Scientist: The target is a lipid/polyisoprenoid-binding YceI-like domain-containing protein from Alphaproteobacteria.

Target sequence: MLLVATLALSSPVLASPQTQVVTAANTQVSFSIRYLLVAKATGRFSDVSGSFTFDPQTDEVGGIDVAIATSSVDTGSPARDRDLQGADFFASDEYPTMRFIGHETVRTGPHSGRVSGNLTLRGITRPVVLEVSLDHRRATATTSIRRSDFGMQPGLASLFIADRVAIRIEISDLPHGTDPATGGPLPPA

Starting minibinder: MDEEERAIVEAFEAARRRHPNNVAPAFVALEKFFRRFMPEPKGESDRRLLDAFYRLKREYRRR

Here is the predicted structure of the unmutated complex.
């Protein structure tokens, strides 16, 4: 009886997680910090790399491993960028990269979730939670960290610069799922 | 008092608490902060903060 093997159908759409490559072209990493209570400085990192897995049928995310070159910081001020790479901040000569490794993802809504992981920055590893939302092939992750948790101690300037740093990550061009009723893309939302 | 003036007064008082009998170290700390972190003001808010700082400094010199 050998009739069973002939019609093992493959799925017409990948039903399993797909590896996504993190690049400078598909990913924007930005931060903001308050100073003198009322002012806000913003910056970005232009050198980002890594990977994660994403299942476009379920919106599940895993395998997160992202690295950022700290010397790629850009606040629009070359003098500030050099200072941020120094010993009081990133110490980029000693710690050229910061790295986030995710280890648990929990869904919080139809298009939202929370990723728990570890951020290594300035050679110090701390737990960090990302709040993630998906909207039409774009993922947005937000979190905040404390500079002091990573040994960033700029002396008396600490009186004038907030300890909390807001971080935003946007990843574009995620694969879409397939609607089984139409064979086309799943609707956004 | 506008938002930037209040922010400068609060920053000055925070620095001043470290040296309650002498205001000079608080002004030095704020001047070093502006020189290091705002060498080129990046918009109207930064300029108003810097202007508020120098107004406060001038007021103390007259006392």
């Amino acid at each position: 009886m050998l009739l069973v093997a002939t019609l093992a159908l493959s799925s017409p759409v990948l039903a399993s997680p797909q590896t996504q490559v993190v690049t400078a072209a598909n990913t924007q990493v930005s931060f903001s910090i308050r100073y003198l209570l009322v002012a806000k400085a913003t910056g970005r990192f232009s050198d980002v790399s890594g990977s994660f897995t994403f299942d476009p049928q379920t919106d599940e995310v895993g395998g997160i491993d992202v690295a950022i070159a700290t010397s790629s910081v850009d606040t629009g001020s070359p003098a500030r960028d050099r200072d941020l790479q120094g010993a009081d901040f990133f110490a980029s000569d000693e710690y050229p990269t910061m790295r986030f490794i995710g280890h648990e993802t929990v869904r919080t809504g139809p298009h939202s979730g929370r990723v728990s992981g570890n951020l290594t920055l300035r050679g110090i590893t701390r737990p960090v939670v990302l709040e993630v939302s998906l909207d039409h092939r774009r993922a947005t992750a937000t979190t905040s960290i404390r500079r002091s948790d990573f040994g960033m101690q700029p002396g008396l300037a600490s009186l004038f610069i907030a300890d909390r740093v807001a971080i935003r990550i946007e990843i574009s061009d995620l694969p879409h799922g397939t609607d089984p009723a139409t064979g086309g893309p799943l609707p956004p939302a | 008092m506008d938002e930037e003036e209040r922010a400068i007064v609060e920053a000055f008082e925070a620095a001043r608490r470290r040296h309650p009998n002498n205001v000079a170290p608080a002004f030095v700390a704020l001047e070093k902060f502006f020189r290091r972190f705002m060498p080129e003001p990046k918009g109207e808010s930064d300029r108003r903060l810097l202007d508020a700082f120098y107004r406060l400094k001038r007021e103390y010199r007259r006392r």

Every structure and binding effect here is computed, not measured.

Does the mutant with A7V and F33H hold on to the target more tightly?

Colleague: Seemingly not; its predicted grip loosens drastically, and no reliable complex emerges. In the starting binder, A7 in helix 1 touches target V38, while F33 in helix 2 lies against target Y35, L36, A157, F160 and I161. A polar histidine probably suits that greasy patch poorly, though valine could share the blame. The start remains the reference.

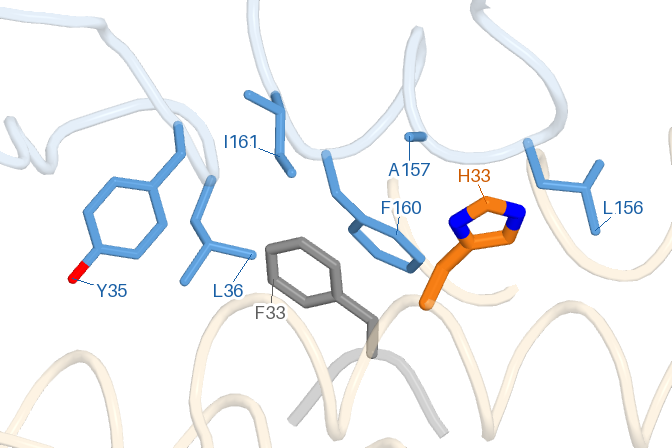
F33H beside target Y35, L36, F160 and I161, with the old side chain gray, the new one orange and target residues blue. Each close-up shows one of several predicted models, with close polar atoms joined by dashes; only those that persist from model to model count as bonds in the text.

Scientist: Is A29I with F37W harmful or helpful to the complex?

Colleague: Helpful, by prediction, so this becomes the reference. Both sit in helix 2. I29 adds target L156 to alanine's contact with F160. F37 lay against target F89, A157 and I161; W37 keeps I161 and meets Y35, A41, R80 and L84. It retains a backbone hydrogen bond with R80, adds one with Y35, and bonds to D83, plausibly through its ring NH. Together the swaps seem to outweigh losing binder R36's salt bridge to target D88 and binder D46's hydrogen bond to target Y35.

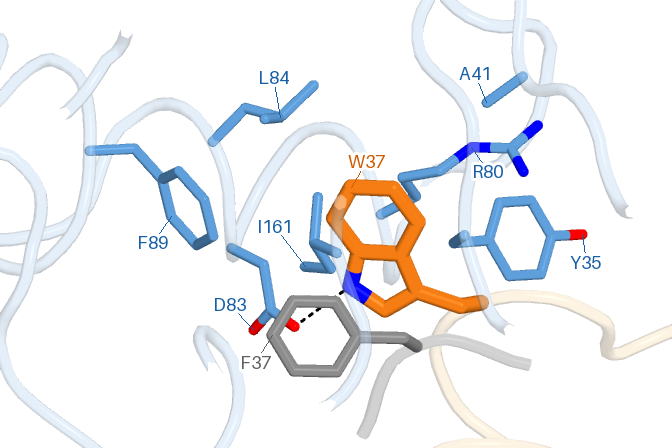
F37W among target Y35, A41, R80, D83, L84, F89 and I161.

Scientist: Is the mutant with A11Q and S45T a stronger or weaker binder than the reference?

Colleague: Neither; it is predicted to be about on par, so the reference stays. In helix 1, Q11 reaches target L36 and L37 as well as alanine's partner, F160. In helix 3, S45 only grazed target V38, whereas T45 rests against V38 and A39. Binder D46 regains its bond to target Y35, while binder M38 loses touch with that tyrosine. Extra contacts need not bring a net gain.

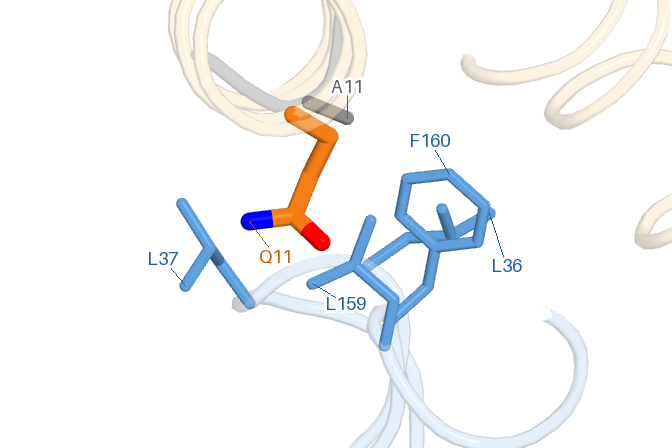
A11Q near target L36, L37, L159 and F160.

Scientist: Is A11Q paired with D46E going to bind the target worse?

Colleague: No, about equally in the prediction, and neither swap is kept. Q11 makes the same wider contacts. In helix 3, D46 just brushed target A39, while the longer glutamate hydrogen-bonds to target Y35. Binder W37 also picks up target I33. The new bond may earn little because polar groups give up bonds to water to form it.

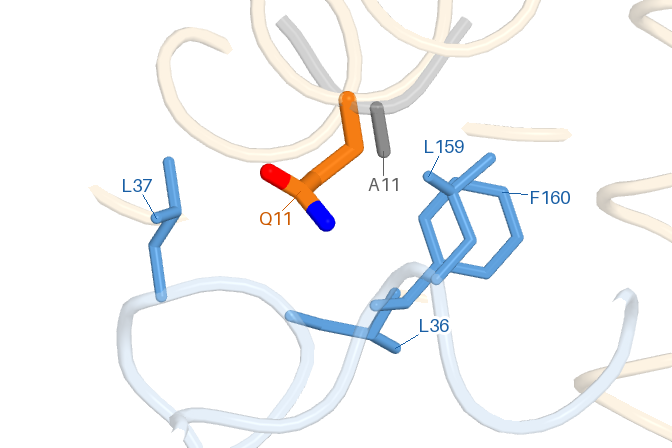
A11Q with target L36, L37, L159 and F160.

Scientist: Good or bad for binding: E10Y, A11L, W37D and S45F together?

Colleague: Very bad, as modelled; there is no trustworthy placement on the target, and the reference stands. Binder E10 touched target L37, A11 touched F160, and S45 skimmed V38. My main suspect is W37D, which replaces a large ring with a short acid near target D83, where like charges would repel. The other swaps prevent a firm attribution.

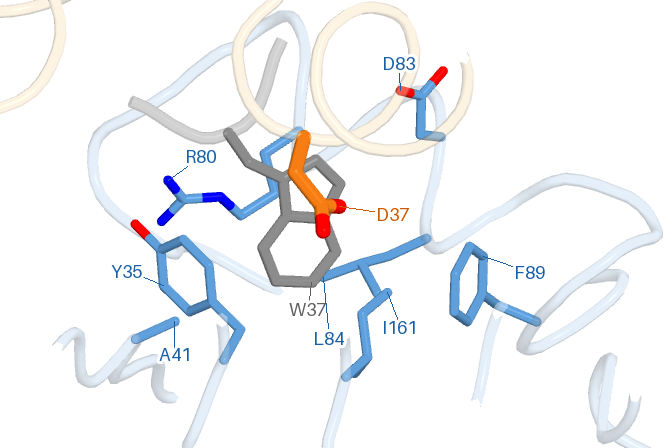
W37D amid target Y35, R80, D83, L84 and I161.

Scientist: With E3P, A11Q, A14L and R18V, does the binder hold on more tightly?

Colleague: Seemingly yes, and that predicted gain makes it the new reference. All are in helix 1. P3 has less contact with target V38 than glutamate did, and Q11 again spans target L36, L37 and F160. L14 settles against target L159, which alanine hardly reached, and V18 meets L156, where arginine had been touching L159. The mutants carrying Q11 were neutral before, so I suspect better hydrophobic coverage of these loop leucines, though no swap is isolated.

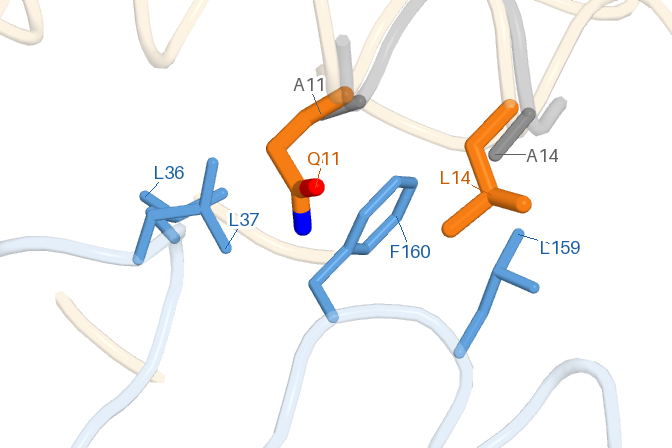
A11Q and A14L alongside target L36, L37, L159 and F160.

Scientist: Are I8M, R16L, I29L and R62G collectively harmful or helpful?

Colleague: Severely harmful in the prediction, which finds no convincing complex, so all are dropped. Only I29 had a steady target contact, with F160. I8 and R16 in helix 1 and R62 in helix 3 had none. The contacts don't explain the result; a disturbance of the binder's own fold is one possibility.

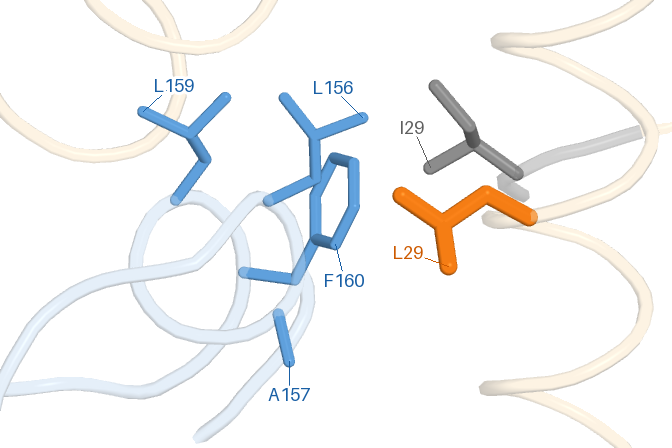
I29L near target L156, A157, L159 and F160.

Scientist: Do Q11A and W37K make a stronger or weaker binder?

Colleague: A much weaker one is predicted, with no dependable binding arrangement, so we keep the reference. Q11A gives up the reach to target L36 and L37, but earlier references managed with alanine. That points toward W37K. A flexible, charged lysine could in principle pair with target D83, yet it cannot supply a broad ring against Y35, L84 and I161.

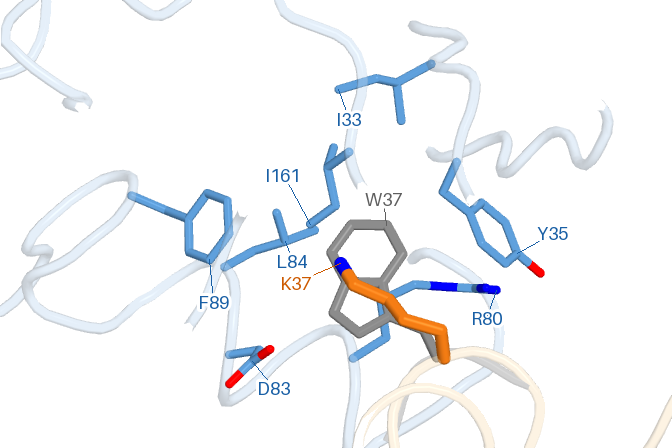
W37K, overlaid on the reference's pose, among target Y35, R80, D83, L84 and I161.

Scientist: Is the mutant with A7T and L30W going to bind worse?

Colleague: Yes, far worse by prediction, and its position on the target is uncertain. Binder A7 sat against target L37 and V38, and L30 in helix 2 against target F160. Threonine brings a hydroxyl and a branch that helices tolerate poorly, while tryptophan adds considerable bulk. Either might spoil a close fit, and neither is kept.

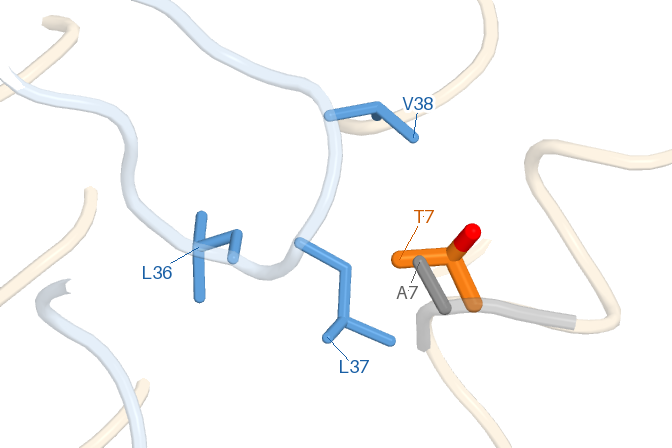
A7T next to target L36, L37 and V38.

Scientist: Good or bad for binding: F33G with D46Y?

Colleague: The prediction is very bad, with no credible complex, so the reference holds. Glycine removes the ring that met target Y35, L36, F160 and I161, and it tends to destabilize helices. Binder D46 only skirted target A39, so losing F33 seems the likelier cause.

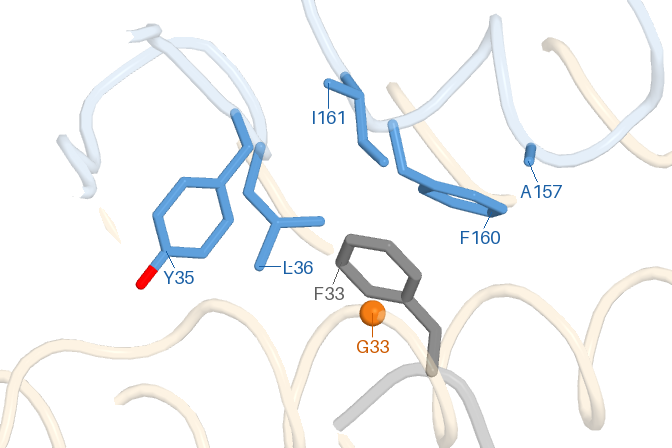
F33G facing target Y35, L36, A157, F160 and I161.

Scientist: Does the mutant with F33Y and P39T grip more tightly?

Colleague: Seemingly not; the computed grip is far looser, no clear binding mode appears, and we discard it. Tyrosine keeps the ring but brings a hydroxyl into F33's largely nonpolar surroundings. P39, in the binder's loop after helix 2, scarcely met target S77, although replacing a rigid proline could change that loop's shape.

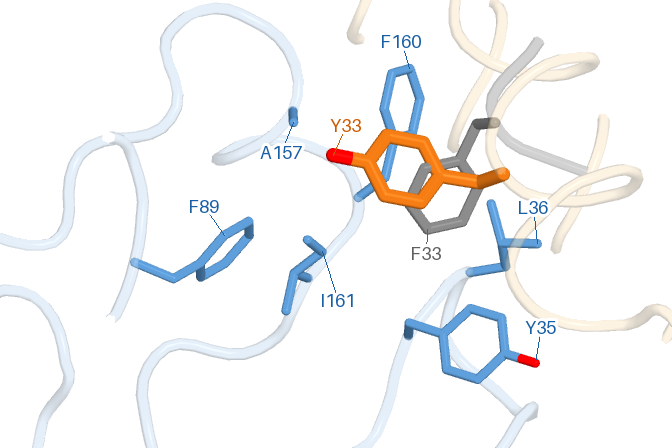
F33Y beside target Y35, L36, F89, F160 and I161.

Scientist: Is W37Y with P39I harmful or helpful?

Colleague: Very harmful, the prediction says, so the reference is unchanged. Y37 lies against target F89, A157 and I161, much as the original phenylalanine did. It keeps the backbone bond with R80 but loses tryptophan's bonds with Y35 and D83. I39 only grazes target A79, and binder V18 leaves target L156. Binder R36 and D46 recover their links to target D88 and Y35, apparently without compensating. An aromatic ring alone may not be enough at 37.

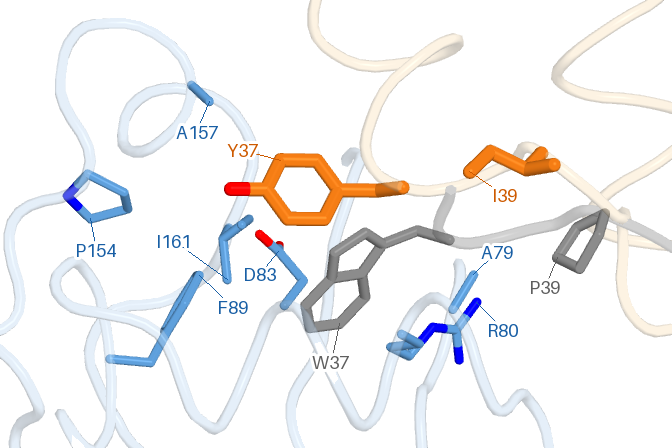
W37Y and P39I near target A79, R80, D83, F89, A157 and I161.

Scientist: Is F33Y combined with M38V stronger or weaker than the reference?

Colleague: Far weaker as computed, with no reliable fit, so it is set aside. M38, in the binder's loop, touched target Y35, which a shorter valine may miss. Still, both F33Y mutants fare badly with different partners, strengthening the suspicion that this hydrophobic site wants a ring without polar groups.

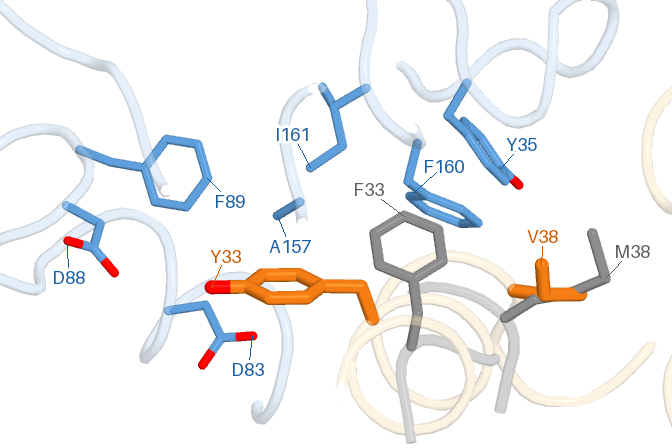
F33Y and M38V with target Y35, D83, F89, F160 and I161.

Scientist: Are I29V and R36N going to make binding worse?

Colleague: Yes, much worse in the model, and neither carries forward. V29 still touches target F160 and also meets L156. In helix 2, N36 preserves arginine's backbone bond with target R80 but loses the salt bridge to D83. That missing charge pair is the clearest explanation, though the smaller valine might contribute.

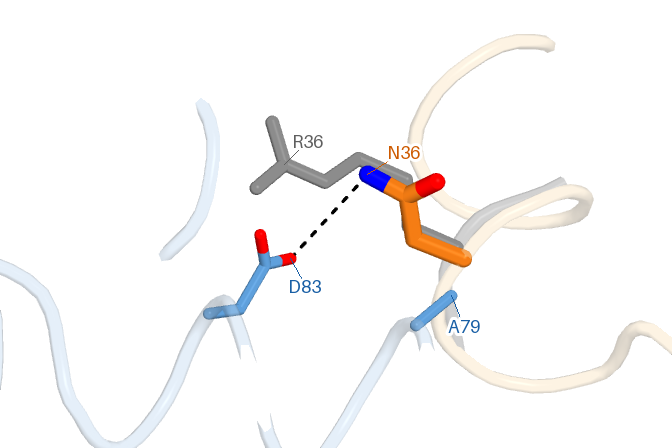
R36N near target A79 and D83.

Scientist: Good or bad for binding: L14D plus V18A?

Colleague: Predicted to be very bad, so the reference stays. Binder L14 and V18 covered target L159 and L156; neither replacement makes a steady contact. Binder M38 also loses target Y35. Aspartate is a poor partner for leucine, and alanine is probably too short, which supports the value of hydrophobic coverage here.

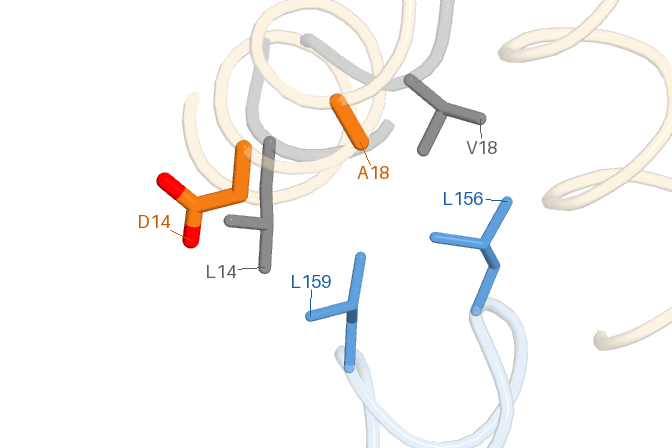
L14D and V18A opposite target L156 and L159.

Scientist: Does the mutant with Q11K and R36M hold on more tightly?

Colleague: Seemingly not; its predicted hold weakens sharply, and it isn't kept. K11 retains glutamine's contacts and adds a hydrogen bond to the backbone of target L159. M36 touches target A79 and D83 but cannot form a salt bridge. Binder A7 and A15 also lose target V38 and F160, respectively. Both neutral replacements of R36 appear in poor mutants, suggesting that its charge matters.

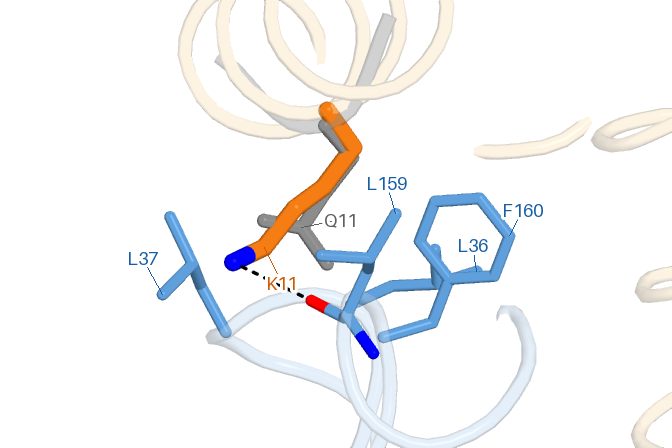
Q11K beside target L36, L37, L159 and F160.

Scientist: Is I29L with F34M harmful or helpful?

Colleague: Helpful in the prediction, and it becomes the reference. In helix 2, L29 meets target L156 as well as F160, while M34 keeps phenylalanine's contact with target L36. Leucine suits helices better than isoleucine, and flexible methionine may fit more easily, but I can't separate their effects. The earlier poor mutant containing I29L evidently didn't mean that leucine is unsuitable here.

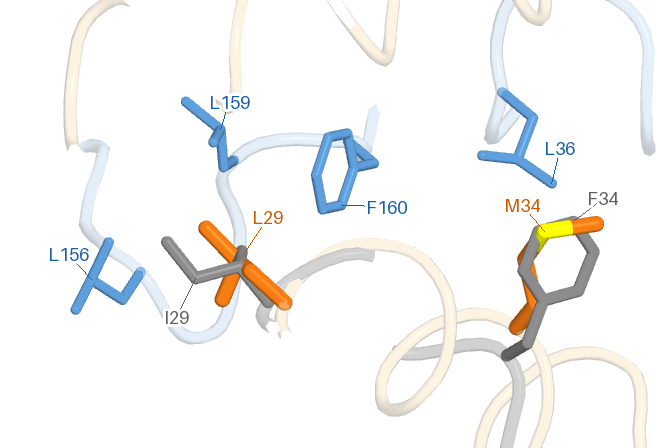
I29L and F34M with target L36, L156, L159 and F160.

Scientist: Do S45T and R55K give a stronger or weaker binder?

Colleague: Neither; predicted binding is about level, so the reference stays. T45 again rests against target V38 and A39, where serine made only slight contact. Position 55, also in helix 3, has no steady target contact with either side chain. Binder L49 gains target L36, while W37 loses its backbone bond with target Y35, so small changes may cancel.

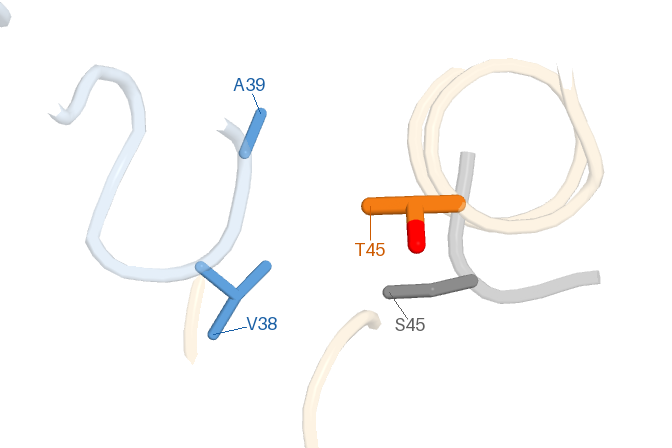
S45T beside target V38 and A39.

Scientist: Which design is best overall?

Colleague: The one carrying E3P, A11Q, A14L, R18V, A29L, F34M and F37W. It is predicted to bind far better than the start, with a confidently modelled interface.

Its sequence is: MDPEERAIVEQFELARRVHPNNVAPAFVLLEKFMRRWMPEPKGESDRRLLDAFYRLKREYRRR

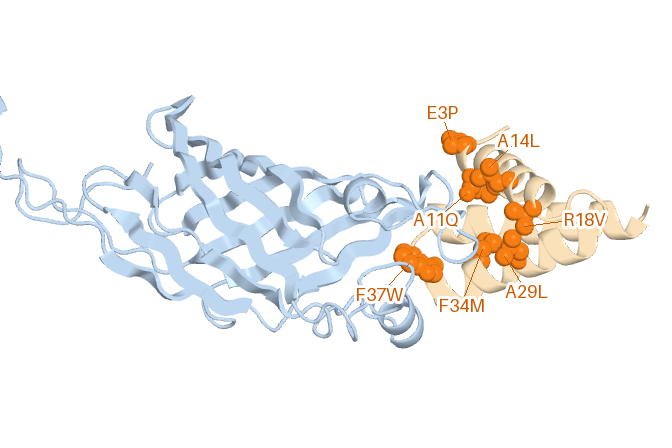
The whole final complex, with the target pale blue, the binder pale orange and side chains that differ from the start as orange spheres.

Scientist: So what does this target want from a binder?

Colleague: The predictions favor hydrophobic coverage of its loops, around L36 to V38 and L156 to I161, plus polar bonds to its helical D83. Binder helix 2 appears to carry the core: phenylalanine at 33 for the greasy patch, tryptophan at 37 for broad contact and hydrogen bonding, and arginine at 36 for the salt bridge.

Around that core, they favor medium-sized nonpolar side chains. Binder L14, V18, L29 and L30 cover target L156, L159 and F160, while binder M34 and L49 meet target L36 and V38. Alanines fit at binder positions 7 and 15. Glutamine fits at 11, though it shows no clear benefit of its own, and extra contacts from 45 or 46 bring no evident gain.

The swaps always came in combinations, so these preferences are inferences. With that caution, the predictions argue against polar rings or glycine at 33, smaller or charged residues at 37, removing the charge at 36, stripping hydrophobic bulk from 14 and 18, and crowding 7 and 30.